# Minibinder substitutions against a cysteine hydrolase

Our target is a cysteine hydrolase from Chloroflexota.

Target sequence: MSKQAVLVIDVVRDFTDPKGKVSHPEAAGIVPHIDRLVSAARERGVLVLWVIDRHRPGKPDWELEWVRPHCEEGTPGVELAPPLVPADEDYVIYKRRYSAFVGTDLDLILRDNHIDTLFLTGTKTNVCIRATAQDAFSHNYRVIVPRECVSTDKPHLHEANLEDIDRYMGQVVSLEEALAVLGGEI

Starting minibinder: GELTEDEEYDRLLELADQYYQAYMALVEAEEELAEAEARGDRRRARRLERRIRELERLLAELEEAIQ

A model of the two together, with the target as the first chain:
């Protein structure tokens, strides 16, 4: 039986709020779908990991030479979008590169929990989701992306990156399909 | 009065759609404000500033309802 985890990546106010530093309108629309998937994961004993983009204000940061200052520690920008709230049994991981694997203990957590399959959700499809899917593949994780649970601001990049993920590194499915396989044969 | 999971999901979907529509209206109003300011159209700029504040209040109300 495969052992699964759900990653919720960068679903924070700087991405979802209109006044957020790096927001796009589509981001708010994925939150209900992610909330439904997370609720199902908890009911079925599936591990949930919250991955939050977080940068140190005023400190050198290579990514901030490419993207405006955002998700700064100590600001509302790093708060999860409502109604999303971590449970006690969940992991919260902070990152400051696109991939959730880079510079974090994500791989260690997944190994300690014997995870082999990741449901990737969050934003942005062509940046953090794409980078994380590619790294997950490279570390021999099975990747599932529920298409309703990811967003970006350019439709052609959304579709192209989902096509690449589905072709080369994982599976892109509907939320309904994801819910059907979540937790295995419970 | 607790909602089922399906009723809560439908509620959140409706609120997210309203949030998206208000967000798009805000983006449009901000673009229009920039245009009005570039033209020196002070009356239109003041009207757009009021509309922006109304949209910001609506977004805050929608967020509260979502929680």
């Amino acid at each position: 039986m495969s052992k699964q985890a759900v990653l919720v990546i960068d679903v924070v106010r700087d991405f979802t709020d209109p006044k957020g530093k790096v927001s796009h309108p589509e981001a708010a629309g994925i939150v209900p779908h992610i909330d439904r998937l997370v609720s199902a994961a908890r009911e079925r004993g599936v591990l949930v990991l919250w991955v939050i983009d977080r940068h140190r204000p005023g400190k050198p940061d290579w990514e901030l030479e490419w993207v405006r200052p955002h998700c700064e520690e100590g600001t509302p920008g790093v708060e999860l979008a409502p109604p999303l709230v971590p449970a006690d049994e969940d992991y919260v991981i902070y990152k400051r590169r696109y991939s959730a694997f880079v510079g974090t203990d994500l791989d260690l957590i997944l190994r300690d929990n014997h995870i082999d399959t990741l449901f990737l959700t969050g934003t942005k499809t062509n940046v953090c989701i794409r980078a994380t899917a590619q790294d997950a593949f490279s570390h021999n994780y099975r990747v599932i992306v529920p298409r309703e649970c990811v967003s970006t601001d350019k439709p052609h990049l959304h579709e192209a990156n989902l096509e690449d993920i589905d072709r080369y590194m994982g599976q892109v499915v509907s939320l309904e399909e994801a819910l059907a396989v979540l937790g295995g044969e419970i | 009065g607790e909602l089922t999971e399906d009723e809560e999901y439908d509620r959140l979907l409706e609120l997210a759609d309203q949030y998206y529509q208000a967000y798009m209206a805000l983006v449009e109003a901000e673009e229009e404000l920039a245009e009005a300011e570039a033209r020196g159209d002070r009356r239109r700029a003041r009207r757009l500033e009021r509309r922006i504040r109304e949209l910001e209040r609506l977004l805050a109300e929608l967020e509260e309802a979502i929680q």

Every structure and binding outcome here comes from computation rather than measurement.

## The target's prolines and their neighbours

Our first candidate changes the starting design, which serves as the template until something outranks it. Swap in Y23→L and the design ends up, by prediction, a far weaker binder. In the template, Y23 on the binder's first helix lies against target P18, H24 and P25 and hydrogen-bonds to target S23. With leucine, the binder cannot be placed reliably on the target. Leucine has neither the broad ring nor the hydroxyl, so either loss could matter.

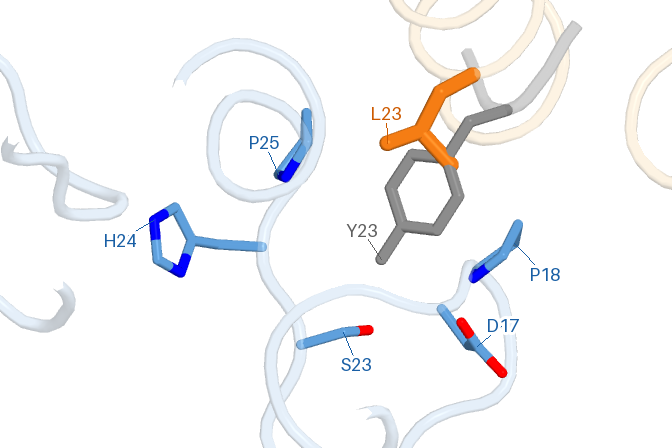
Y23→L beside target D17, P18, S23, H24 and P25, with the old side chain in gray, the new one in orange and target residues in blue. Here and below, any dashes link polar atoms that lie close in one sampled model; the discussion ignores those that don't recur across predictions.

Next we evaluate L12→K, I66→M and Q67→N together, and the computed call is strongly unfavorable. Binder L12 normally sits against target P32, D35 and P83, while I66 and Q67, at the binder's tail, touch target P82. This candidate yields no dependable complex. A charged lysine between two prolines is a plausible culprit, but we cannot separate the three substitutions.

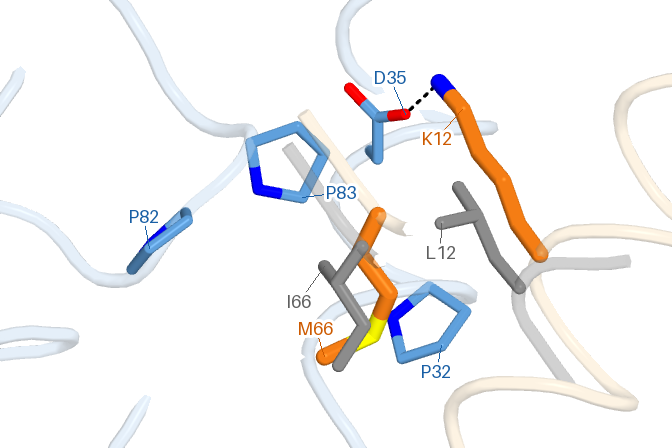
L12→K and I66→M, with target P32, D35, P82 and P83.

Now it is the variant with L13→S and L59→Y that we assess, and its predicted binding is much weaker than the template's. Each leucine covers a target proline: L13 meets P32, and L59, on the second helix, meets P18. One becomes small and polar, the other large and aromatic. Without a trustworthy structure, this pair alone cannot tell us which change is costly.

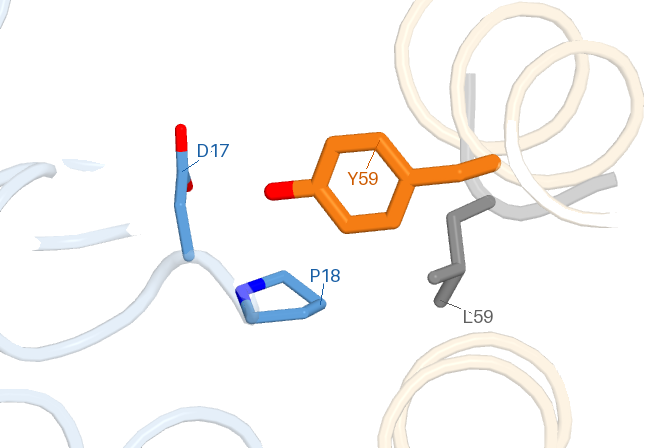
L59→Y beside target D17 and P18.

The candidate carrying L13→K, A16→W and E63→Y is expected to bind less tightly than the template. Binder L13 and A16 both rest on target P32, and binder E63 forms a salt bridge with target R13. The new contacts are uncertain. Chemically, we are putting charge and bulk beside a proline while removing the arginine's partner, and any of these could contribute. The starting design remains our template.

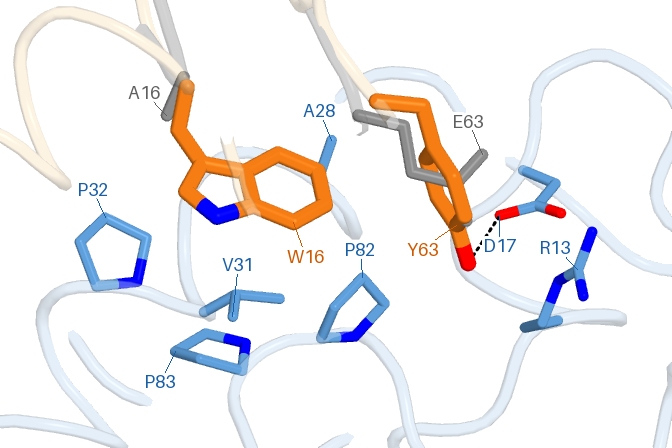
E63→Y and A16→W among target R13, D17, A28, V31, P32, P82 and P83.

## Charged partners and the loop around target S23

Swap in E8→R and we have a binder that is predicted to be stronger. E8, on the first helix, makes no lasting contact with the target, whereas R8 forms a salt bridge with target D35. Arginine is long and positively charged, so it can reach an aspartate that glutamate would tend to repel. That pairing is the likely source of the gain, and R8 joins the template.

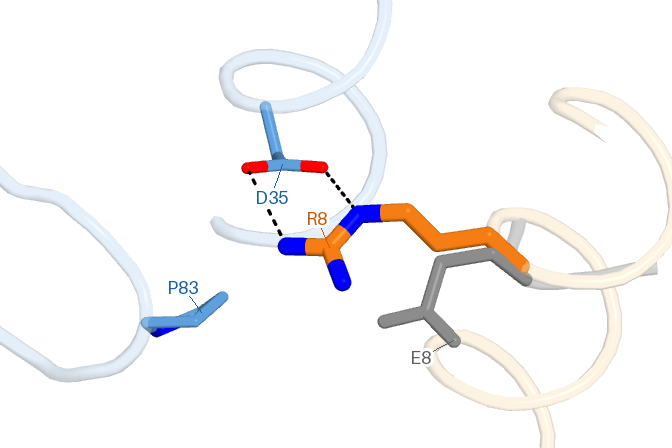
E8→R with target D35 and P83.

We evaluate Y23→F together with E63→D, and the predicted effect on binding is favorable. Binder F23 gives up the hydrogen bond to target S23, but its ring lies against D17, P18, S23, H24 and P25 of that loop. The shorter D63 keeps the bridge to target R13, no longer sits near the like charge of target D17, and stops touching target P82.

Other contacts shift too. Binder Y20 picks up target E26, and binder E5 is no longer close to the similarly charged target E43. Binder Y9 loses target L175, and binder E56 loses its salt bridge to target K19. Neither substitution can claim the gain alone, and both go into the template.

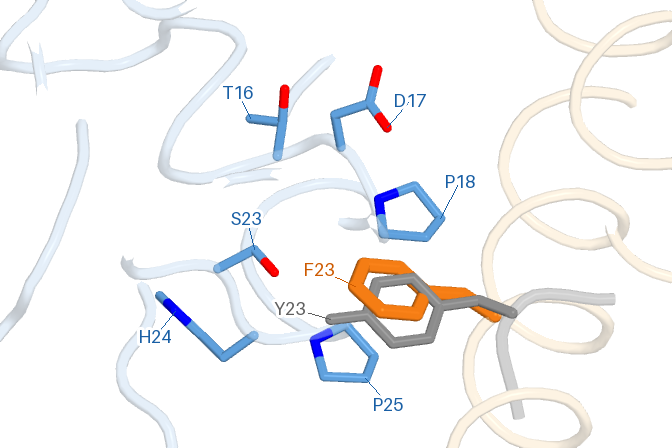
Y23→F against target T16, D17, P18, S23, H24 and P25.

Here it is the E56→K variant under assessment, and its modelled binding is far weaker than the template's. E56, on the second helix, now only grazes target K19, so you might think it dispensable. Yet with lysine there, no convincing bound arrangement emerges. A reasonable inference is that the two lysines repel each other: even a marginal contact can be sensitive to charge.

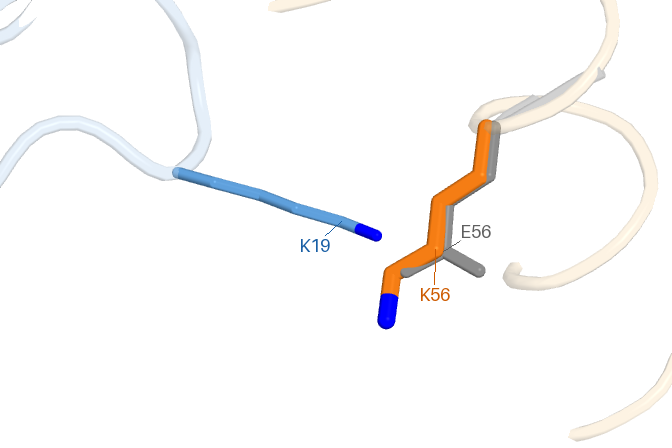
E56→K near target K19, with the variant laid onto the earlier design's pose.

Combine E56→K, D63→L and I66→M, and the candidate is expected to bind much less tightly than the template. It repeats that charge reversal, removes the acid that pairs with target R13, and alters a contact with target P82. Again we get no reliable structure. Since E56→K is so costly by itself, we learn little about its companions.

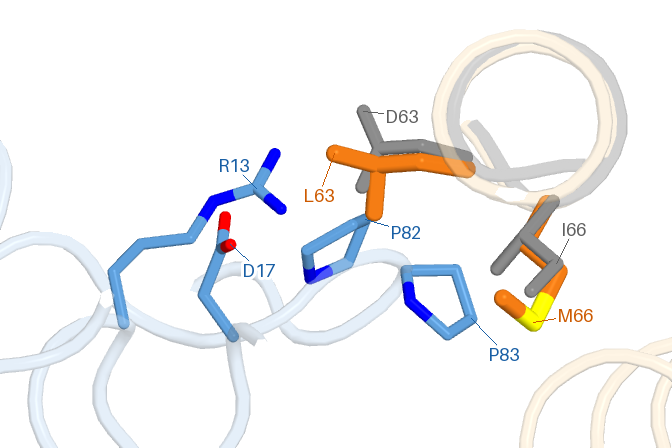
D63→L and I66→M near target R13, D17, P82 and P83, with the variant laid onto the earlier design's pose.

## The patch around target P32

Put in L13→D and the predicted result is a far weaker binder. The template's L13 lies against target P32, and the aspartate version has no dependable placement. A proline ring offers a nonpolar surface and nothing to compensate a carboxylate for the water it sheds. This single substitution suggests that even a modest hydrophobic contact here matters.

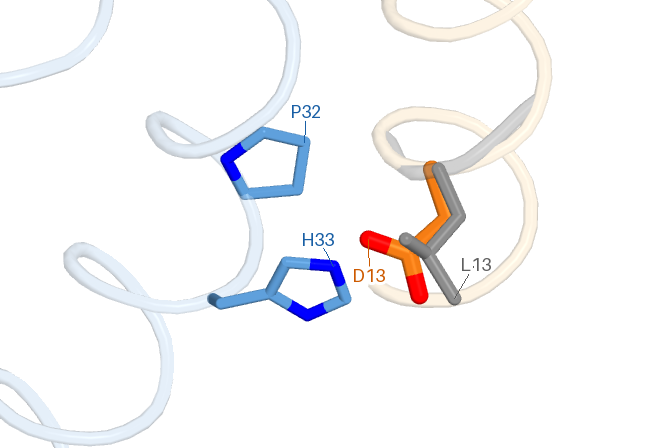
L13→D beside target P32 and H33, with the variant laid onto the earlier design's pose.

We evaluate its neighbour, L12→W, and the computed verdict is strongly unfavorable. Leucine fits among target P32, D35 and P83, and with tryptophan the complex becomes uncertain. Both side chains are hydrophobic, so I would suspect size and shape: the rigid double ring may be too much for this space. The template keeps both leucines.

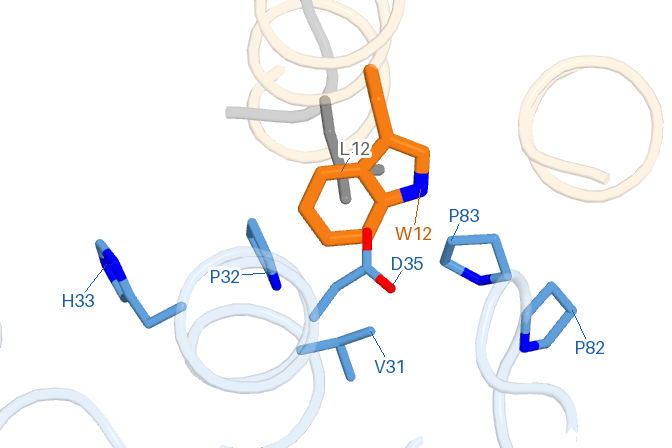
L12→W among target V31, P32, H33, D35, P82 and P83.

## Along the target from R13 to E26

When we assess Y20→F, predicted binding is on par with the template's. On the first helix, either ring touches target P25 and E26. The hydroxyl therefore seems to add little, with the ring supplying the contact. The template retains Y20.

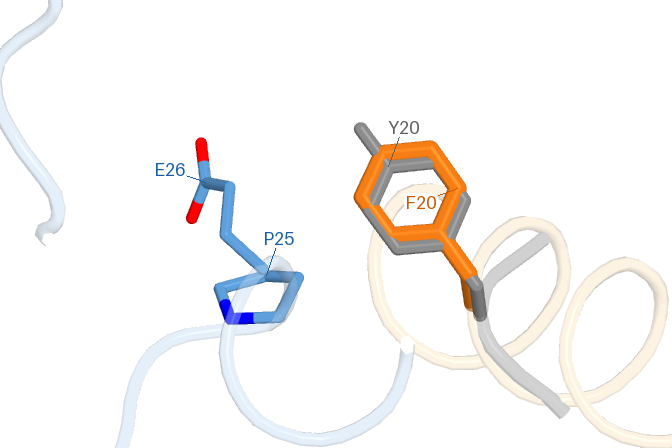
Y20→F with target P25 and E26.

The candidate with D6→L, F23→Y and D63→P should, by prediction, bind far less tightly than the template. Binder L6 loses the salt bridge to target R36 and finds no steady replacement. P63 touches target P82 but cannot pair with target R13, while Y23 restores the hydrogen bond to target S23 and loses contact with target D17.

Elsewhere, binder E30 and E56 form bridges to target K19, binder E5 approaches the like charge of target E43, and binder Y20 leaves target E26. The lost arginine pairings are plausible causes, as is proline's tendency to disrupt a helix, but this candidate isolates none of them.

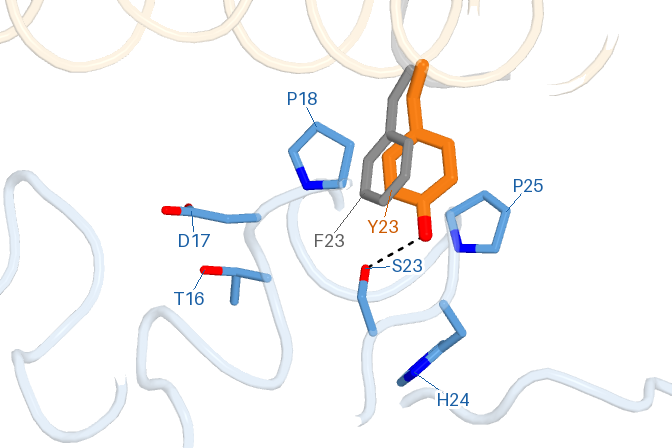
F23→Y beside target T16, D17, P18, S23, H24 and P25.

Swap in F23→K and the design is predicted to end up a much weaker binder. Phenylalanine spreads across the target loop that includes P18 and P25, whereas the lysine variant has no credible docked structure. Taken with the leucine result, this suggests that position 23 needs a flat aromatic surface, which a flexible, charged chain cannot supply.

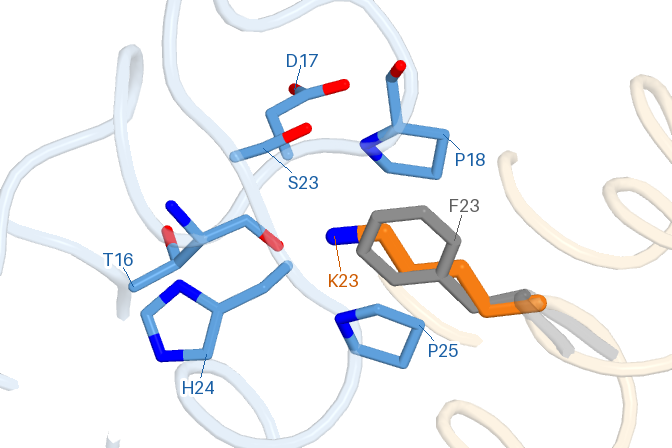
F23→K near target T16, D17, P18, S23, H24 and P25, with the variant laid onto the earlier design's pose.

We evaluate L59→Y alone, and the computed call is neutral. Tyrosine keeps the contact with target P18 and also touches and hydrogen-bonds to target D17. Binder Y9 regains target L175 and binder E56 regains its bridge to target K19, while binder Y20 loses target E26. Notice that added contacts need not improve the outcome, and L59 stays. This also points to L13→S as the likelier problem in the earlier pair, although the template has since changed.

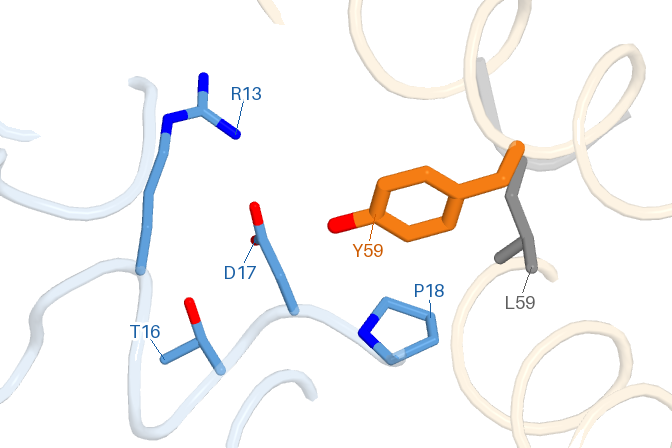
L59→Y with target R13, T16, D17 and P18.

## Across the site, from target D35 to P18

It is the R8→Q variant we assess now, and its predicted binding is weaker than the template's. Glutamine is polar but uncharged: the salt bridge to target D35 disappears, and no stable contact takes its place. Binder E5 also comes close to the like charge of target E43. With both glutamate and glutamine ranking below arginine, positive charge looks useful at position 8.

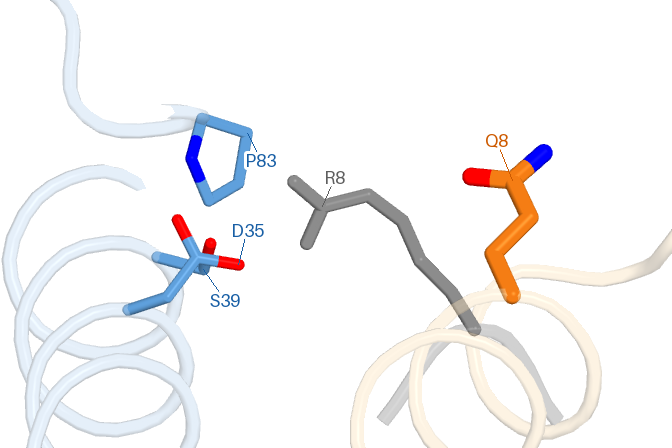
R8→Q near target D35, S39 and P83.

The L59→F candidate is expected to bind more tightly than the template. Both side chains contact target P18, and the only added contact is between binder Y9 and target L175, so the contacts do not fully explain the gain. Aromatic rings often sit well against proline. Because tyrosine only matches leucine here, perhaps its hydroxyl carries a cost that offsets the ring's benefit. F59 enters the template.

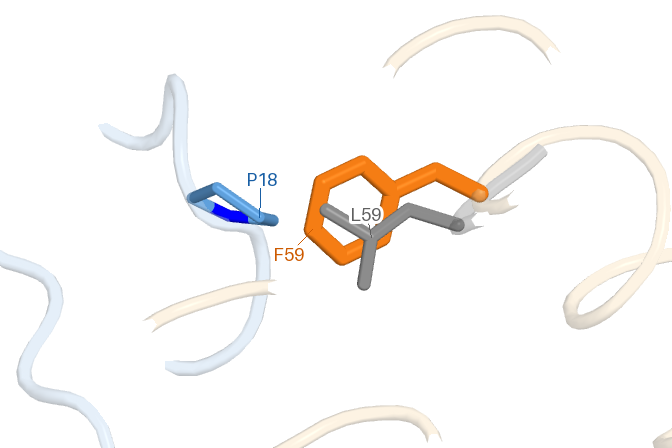
L59→F beside target P18.

Swap in F23→Y, D63→E and I66→M, and the prediction is a stronger binder. Y23 keeps the ring's contacts with target P18, S23, H24 and P25 and adds the hydrogen bond to S23. E63 holds the bridge to target R13 and reaches target P82, though it lies near the negative charge of target D17. M66 only brushes target P82 and P83, where isoleucine sits more snugly, and binder Q67 lets go of P82.

Two of these substitutions reverse a pair that is favorable in an earlier template. The surrounding sequence may matter, or methionine may contribute, and the contacts do not settle it. All three are carried forward.

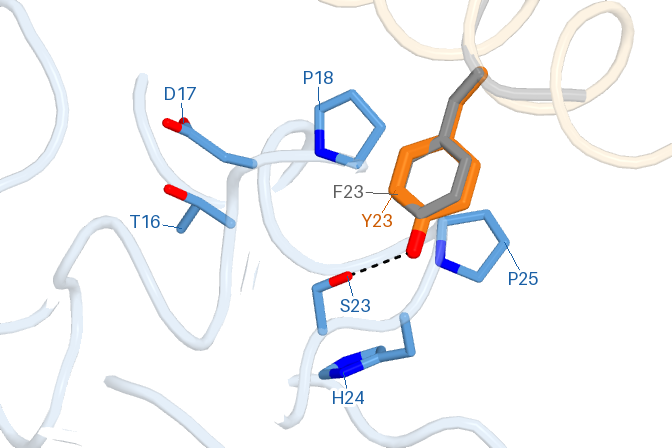
F23→Y with target T16, D17, P18, S23, H24 and P25.

We evaluate L13→R, Y20→F and F59→L together, and the computed call is strongly unfavorable. The three positions still touch target P32, P25 and P18 respectively, and binder Y23 even adds target D17, so the contacts offer little explanation. From the single substitutions, we would expect Y20→F to be neutral and F59→L to give up a gain. Arginine also places a charge against target P32, where aspartate fares badly, but its share of the loss remains an inference.

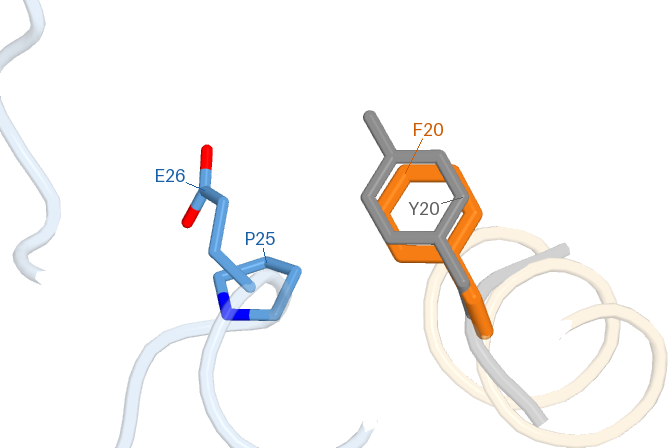
Y20→F beside target P25 and E26.

## The interface as a whole

The best design of the series carries E8→R, L59→F and I66→M relative to the start. It is predicted to bind far better than the starting design, and its interface is modelled with confidence.

Its sequence: GELTEDERYDRLLELADQYYQAYMALVEAEEELAEAEARGDRRRARRLERRIRELERLFAELEEAMQ

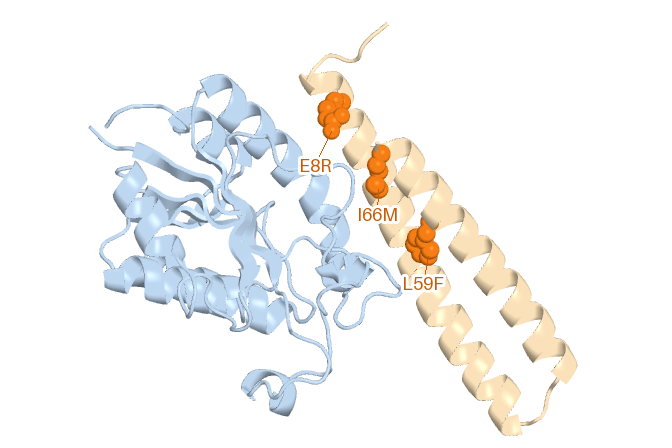
The whole final complex, with the target in pale blue, the binder in pale orange and the side chains that differ from the start as orange spheres.

So what does this target want from a binder? The predictions favor nonpolar cover for its prolines. Around target P32, that comes from binder Y9, L12, L13 and A16, with leucine preferred to tryptophan at 12 and to aspartate at 13. Around target P18 and P25, they favor aromatic rings: tyrosine or phenylalanine at binder positions 20 and 23, and phenylalanine at 59. Binder Y9, Y19, M24 and L26 contribute contacts but are never varied here, and methionine at 66 has no separately established benefit.

Around those contacts, the predictions favor complementary charges. The clearest case is binder R8 opposite target D35. The best design also keeps acids at binder positions 6 and 63, facing target R36 and R13, though these are changed only in combinations. The predictions argue against losing the ring at 23, adding bulk at 12, putting polar or charged side chains at 13, and placing lysine at 56, near target K19.